Scientist: Which surface does this nanobody cover on its target, the DNA mimic protein DMP19 C-terminal domain-containing protein from Bacteroidales?

Target: MKEVKMDDKVLQMAAEKGYDEFVSTITQAILNAIGGELNGENMAQLNADQITLLAYHYLYEEVMEGGFVQLIHNGLGSFIFLNPTGKAFREWGLQELFKILGKTHRLYSKYHAEIERDCDDETFMAMYEQFAEFDEFDEQFVENEELFTRQIARYVDHHLDHFVVIAHE

Starting binder: ELQLVESGGGLVQAGGSLTVSCAASGFTFRRGSMHWSRQAPGKERELVATITSRGTLNYADTVKGRFTISRDNAKNTLYLQMNSLKPEDTAMYYCARTDYLEFFKVYWGQGTQVTVSG

In silico complex, binder last:
């Protein structure tokens, strides 16, 4: 396992600022420890909980910027929908996220090949109208993202040694 | 066919600067993440700098503040500007792409040699 060192004071300050700062600080520590970005050569350095937290990071960043259509177009659909990622989120207590992902998975299965095609920017932007069935789930994610972040933060706090090693000093 | 071709390596004196480039083809360049790695003789390959599809940058601590990764999507080209070079920066520099569709598979270029002399 990759040893992800965290300064105790940095973590305490992040937690005092709120759930989102706590989660993002730990997420960034994990990313920094593997060189800034997850890939197939460094993924084996991480445990399942660390990978699940990074999956949430990618899910959050893509959906908040450009919805599930963007997430799928950028190739992250298999990481989010074809792994036990949704089951892991349910086990962490994120029941609403699990439900959203399950329903969105049906649309992913139906449309992913079309959305994943190489295309120019104009064709990609047209996909939002073409695949508007995703809009409902984009909205549900956005409406609940603060809840999801709080639930992620609770799990990470209760299992902190699964994510980081606290460095004293 | 996916191709990553590095160029711009060479011999540089310590304290000098050098830019290496990576010409990319055979994939949608705006998608996925790209990075530079380096391998010095007798050492393991290490990740140097990363640029994500969203444009987020990350740097190894050993190069932070001295190296700048960038890309030009119109030219399908990735860059690494290296300033304040040290002998420790001597390595083969590799361009790489992470393809999320192939479950984070990493594609590598052939590398370009950077040698920093005193």
């Amino acid at each position: 396992m990759k040893e992800v060192k965290m300064d105790d004071k940095v973590l305490q300050m992040a937690a005092e600022k709120g759930y989102d700062e706590f989660v993002s600080t730990i997420t960034q520590a994990i990313l920094n420890a593997i060189g800034g970005e997850l890939n197939g050569e460094n993924m084996a350095q991480l445990n399942a909980d660390q990978i699940t937290l990074l999956a949430y990071h990618y899910l959050y960043e893509e959906v908040m910027e450009g919805g599930f259509v963007q997430l799928i177009h950028n190739g992250l659909g298999s990481f989010i929908f074809l792994n036990p990622t949704g089951k892991a989120f349910r086990e962490w207590g994120l029941q609403e996220l699990f439900k959203i992902l399950g329903k969105t998975h049906r649309l992913y299965s139906k449309y992913h090949a079309e959305i994943e095609r190489d295309c120019d920017d104009e064709t990609f932007m047209a996909m939002y109208e073409q695949f508007a069935e995703f809009d409902e789930f984009d909205e549900q994610f956005v409406e609940n993202e603060e809840l999801f972040t709080r639930q992620i933060a609770r799990y990470v706090d209760h299992h902190l040694d699964h994510f980081v090693v606290i460095a004293h000093e | 066919e996916l191709q990553l071709v590095e160029s711009g390596g060479g011999l540089v004196q310590a304290g000098g600067s050098l830019t290496v480039s990576c010409a990319a083809s055979g994939f949608t360049f705006r998608r996925g993440s790209m990075h530079w790695s380096r391998q010095a003789p007798g050492k393991e390959r290490e990740l140097v700098a990363t640029i994500t599809s969203r444009g987020t940058l990350n740097y190894a601590d050993t190069v932070k503040g001295r190296f700048t990764i960038s890309r030009d999507n119109a030219k399908n080209t990735l860059y690494l500007q290296m300033n304040s070079l040290k002998p420790e920066d001597t390595a083969m520099y590799y361009c790489a792409r992470t393809d999320y569709l192939e479950f984070f598979k990493v594609y590598w270029g052939q590398g370009t040699q950077v040698t920093v002399s005193g």

Colleague: It covers a patch of helices and loops that mixes acidic side chains with glycines and hydrophobic residues. All structures here are modelled, and all binding outcomes are computed from them rather than measured. Numbering runs sequentially along each chain, without an antibody scheme.

Scientist: In the binder's CDR3, T98 rests against target N39. Is T98→Y an improvement over the start?

Colleague: No, it's predicted to be a large step backward. The mutant has no reliable bound arrangement, perhaps because the ring cannot fit where threonine does. The start remains the working design.

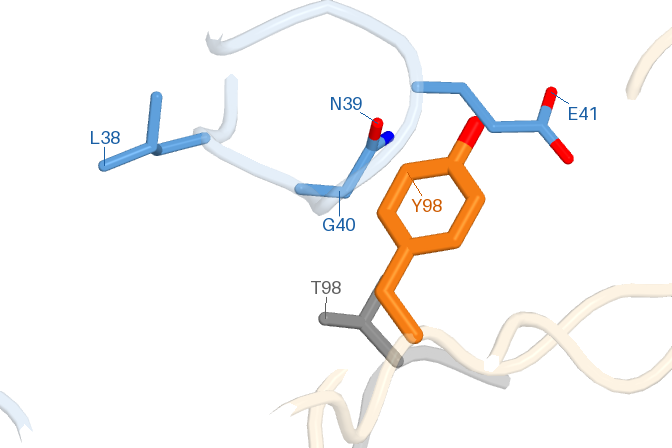
T98→Y is laid onto the earlier pose, with the old side chain gray, the new one orange and target L38, N39, G40 and E41 blue. The close-ups each come from a single predicted structure, whose polar contacts are dashed; the text follows the consensus of the predictions, so the two can differ.

Scientist: R31 in CDR1 forms a salt bridge with target D118 and hydrogen-bonds to the backbones of H73 and E116. Does R31→H bind less or more avidly?

Colleague: Far less avidly, by prediction, and its placement is uncertain. A short, rigid ring may sit awkwardly here.

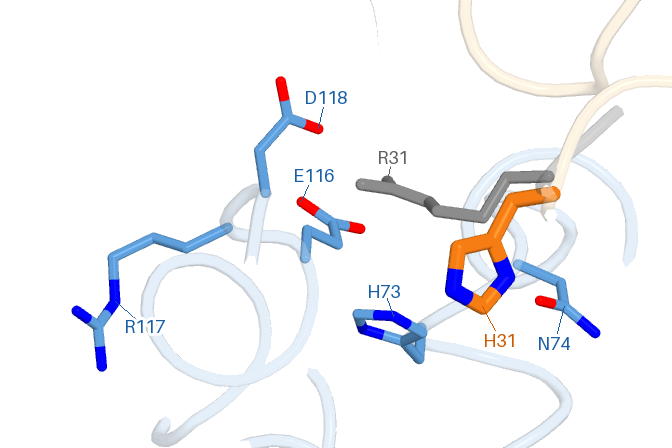
R31→H is laid onto the earlier pose beside target H73, E116 and D118.

Scientist: Y100 in CDR3 hydrogen-bonds to target E37 and lies against G75 and L76. What happens with Y100→R?

Colleague: Predicted binding increases, so this becomes the working design. Arginine still touches G75 and L76 and forms a salt bridge with E37. Charge pairing may help, though other contacts shift too: binder R54 gains a salt bridge with target E62, while binder R30 loses one with target D121.

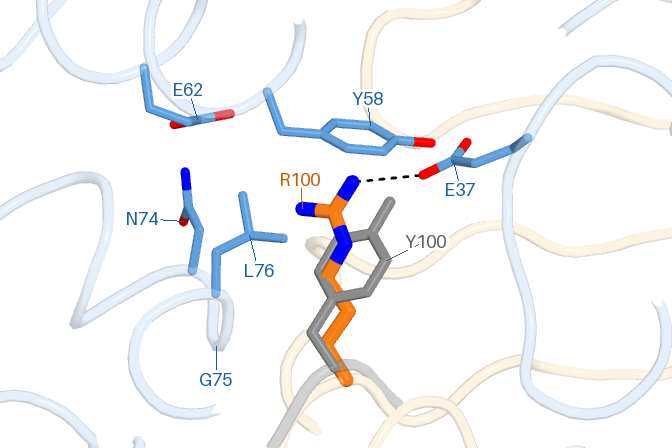
Y100→R appears with target E37, G75 and L76.

Scientist: F104 in CDR3 nestles among target L38, N39, M43 and F79, with a backbone hydrogen bond to G40. Does F104→D at least match the working design?

Colleague: No, it's predicted to fall far short, with no dependable pose. Burying a negative charge among hydrophobic residues is probably costly.

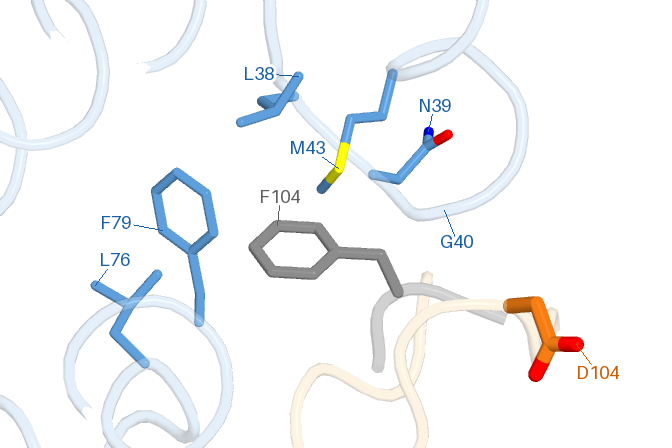
F104→D appears with target L38, N39, M43 and F79.

Scientist: F29 in CDR1 has no lasting contact with the target. Is F29→S an improvement?

Colleague: Yes, a predicted improvement, and it carries forward. Serine makes no lasting contact either, but binder R31 gains a hydrogen bond to target R117's backbone, and the backbones of binder S33 and S53 bond to target E37. The effect may be indirect, through how the loops settle.

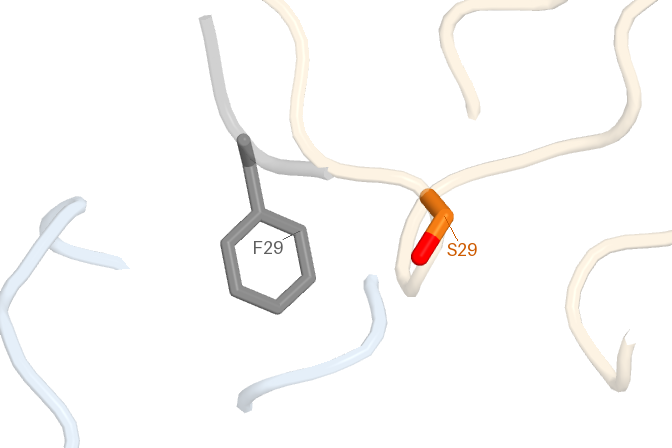
F29→S is shown with the old binder laid onto the new pose.

Scientist: S53 in CDR2 hydrogen-bonds to target E37 through both backbone and side chain. Does S53→H bind less or more avidly?

Colleague: Less avidly, the predictions say. Histidine only grazes target E37, E62 and N74. The small hydroxyl probably allows a close approach to E37 that the ring cannot reproduce.

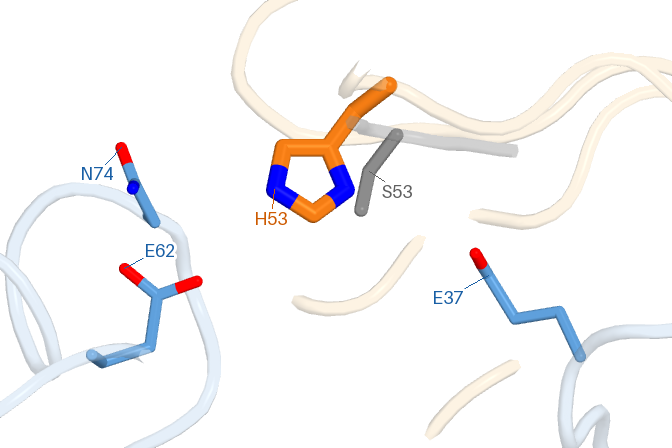
S53→H appears with target E37, E62 and N74.

Scientist: Its neighbour T52 sits against target G36 and E37. What does T52→K do to binding?

Colleague: Computed binding drops sharply, and no convincing pose emerges. Despite the nearby acid, lysine may be too long for a spot so close to the target backbone.

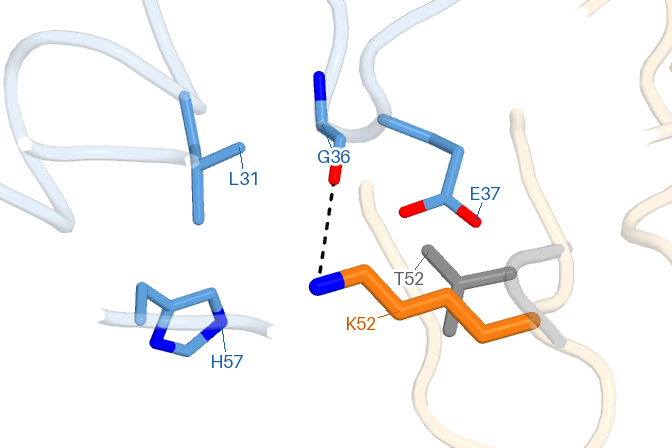
T52→K appears with target L31, G36, E37 and H57.

Scientist: N58 in CDR2 hydrogen-bonds to target N32 and touches G35 and G36. Does N58→Y clear the bar set by the working design?

Colleague: Yes, it's predicted to surpass it, and the change is kept. Tyrosine gives up that hydrogen bond and lies against N32 and G35, while binder R31 gains a hydrogen bond to target H73. Glycine leaves the backbone exposed, which plausibly suits a flat ring.

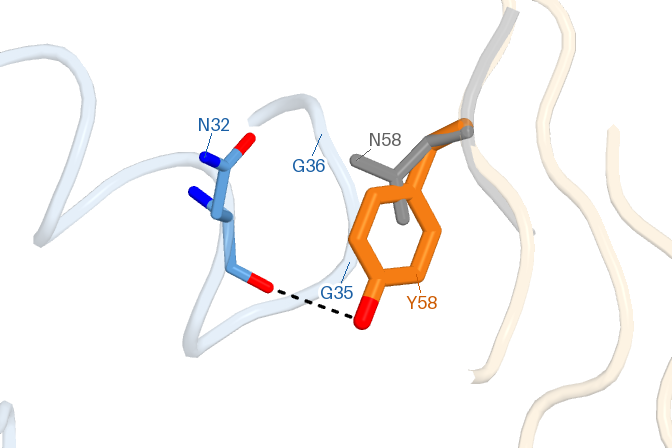
N58→Y appears with target N32, G35 and G36.

Scientist: Binder F104 now touches target N39, L76 and F79, still bonding to G40. Is F104→H an improvement?

Colleague: No, it's a large predicted setback. Histidine retains the N39, F79 and G40 contacts but loses L76, and some CDR1 contacts go too. A smaller, more polar ring seems a poor match for this patch.

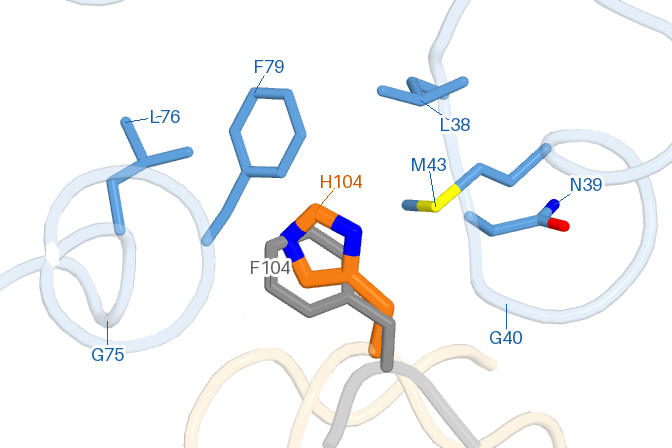
F104→H appears with target N39, G40, L76 and F79.

Scientist: Starting from those same phenylalanine contacts, does F104→T bind less or more avidly?

Colleague: Much less avidly, as modelled. Threonine merely brushes target G40 and M43, and the backbone hydrogen bond disappears. It is probably too small to fill the space.

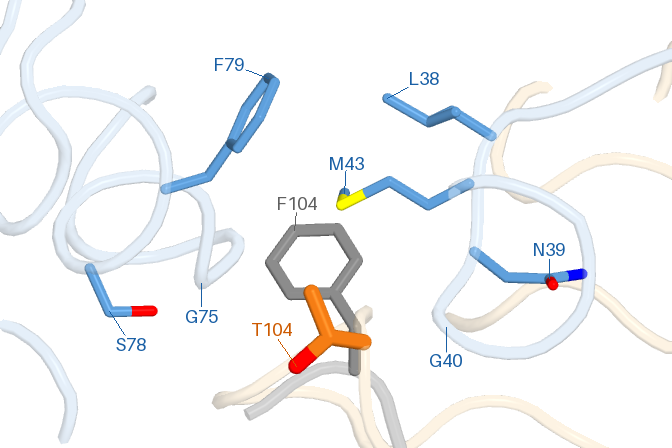
F104→T appears with target G40, M43 and F79.

Scientist: Binder R100 pairs with target E37, hydrogen-bonds to N74's backbone and touches G75 and L76. What happens on reverting it with R100→Y?

Colleague: Predicted binding stays about level, so arginine remains. Tyrosine hydrogen-bonds to E37 and covers G75 and L76, while CDR3 gains contacts elsewhere and CDR1 loses some. Arginine's earlier advantage apparently depends on the surrounding sequence.

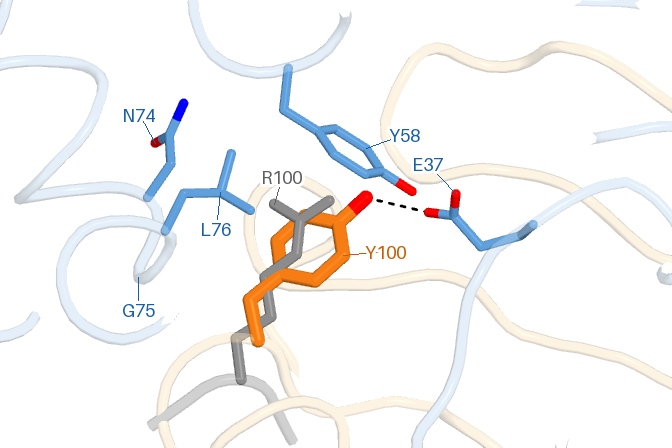
R100→Y appears with target E37, N74, G75 and L76.

Scientist: Binder R31 now engages target H73, N74, E116, R117 and D118. Is R31→N at least as good as the working design?

Colleague: Yes, it roughly matches it in predicted binding, though it isn't carried forward. Asparagine holds no persistent target contact, and binder L101 loses touch with target G75. The contacts don't explain why this costs so little.

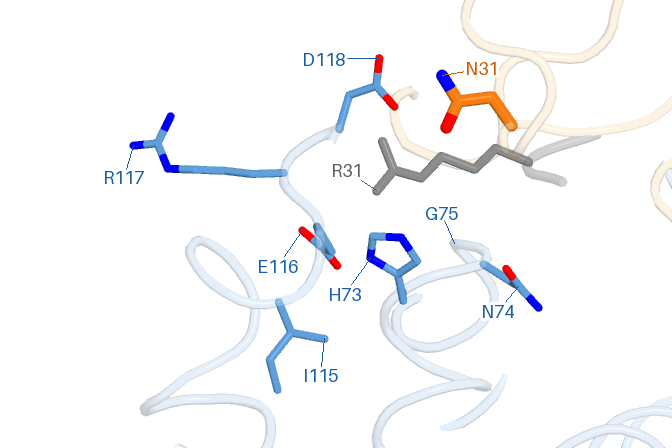
R31→N appears with target H73, N74, E116, R117 and D118.

Scientist: Is R31→Q, replacing that same well-connected arginine, an improvement?

Colleague: No, it's predicted to be on par, and arginine stays. Glutamine hydrogen-bonds to the backbones of target H73 and E116 and touches N74. The salt bridge looks dispensable, so histidine's poor showing may reflect its shape or the earlier sequence around it.

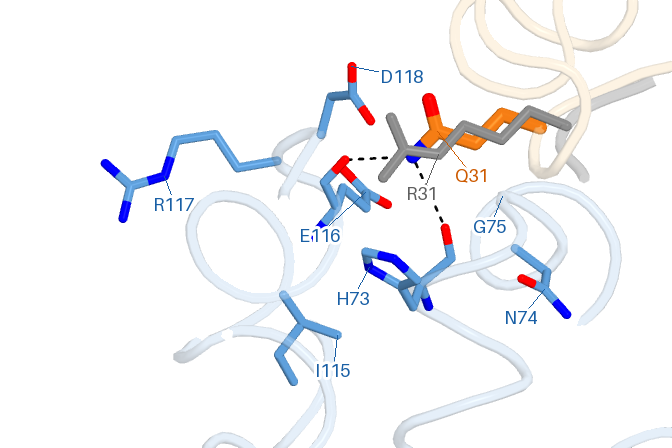
R31→Q appears with target H73, N74, E116 and D118.

Scientist: Back at binder R100, with its links to target E37, N74, G75 and L76, does R100→L bind less or more avidly?

Colleague: It's expected to bind less avidly. Leucine keeps G75 and L76 but loses the polar contacts. Arginine and tyrosine both bond to E37, which suggests that hydrophobic contact alone is insufficient.

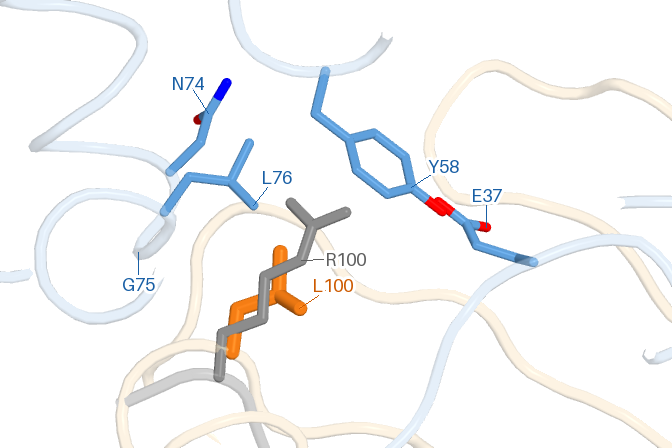
R100→L appears with target E37, N74, G75 and L76.

Scientist: The binder's Y58 lies against target N32 and G35. What happens with Y58→F?

Colleague: Computed binding hardly moves, and tyrosine is retained. Phenylalanine covers target N32, G35 and G36, so the ring probably matters more than the hydroxyl.

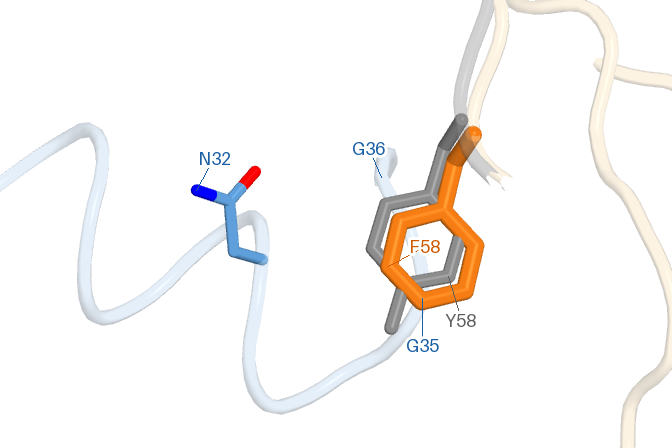
Binder Y58→F appears with target N32, G35 and G36.

Scientist: Which design comes out best overall?

Colleague: The one carrying F29→S + N58→Y + Y100→R. It is predicted to bind far better than the start, with a confidently modelled interface.

Its sequence is: ELQLVESGGGLVQAGGSLTVSCAASGFTSRRGSMHWSRQAPGKERELVATITSRGTLYYADTVKGRFTISRDNAKNTLYLQMNSLKPEDTAMYYCARTDRLEFFKVYWGQGTQVTVSG

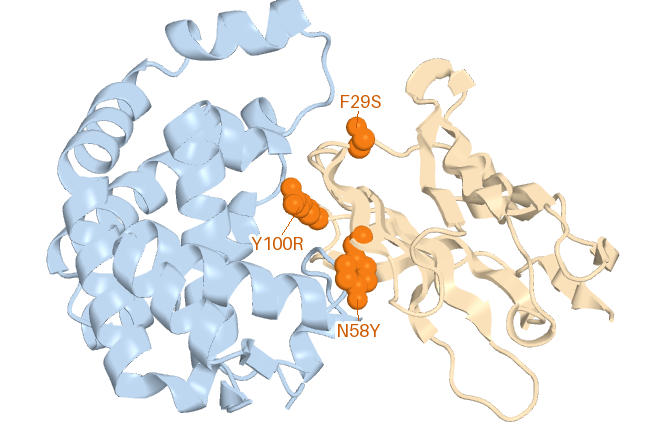
The final complex shows the target pale blue, the binder pale orange and the side chains that differ from the start as orange spheres.

Scientist: So what does this target want from a binder?

Colleague: The predictions favor a large hydrophobic ring at binder position 104, against target N39, L76 and F79. Aspartate, histidine and threonine all fare far worse than phenylalanine there. They also favor polar partners for target E37: serine at binder 53, and arginine or tyrosine at 100 rather than leucine. Binder R54 pairs with target E61, E62 and E65, though no mutant tests its contribution.

Elsewhere on the binder, they favor tyrosine or phenylalanine at 58, and serine over phenylalanine at 29, outside direct contact. Position 31 accepts arginine, glutamine or asparagine, but histidine looks risky. Finally, they favor keeping T52, S53 and T98 small, since the bulkier replacement at each lowers predicted binding, even when it brings positive charge to this acidic surface.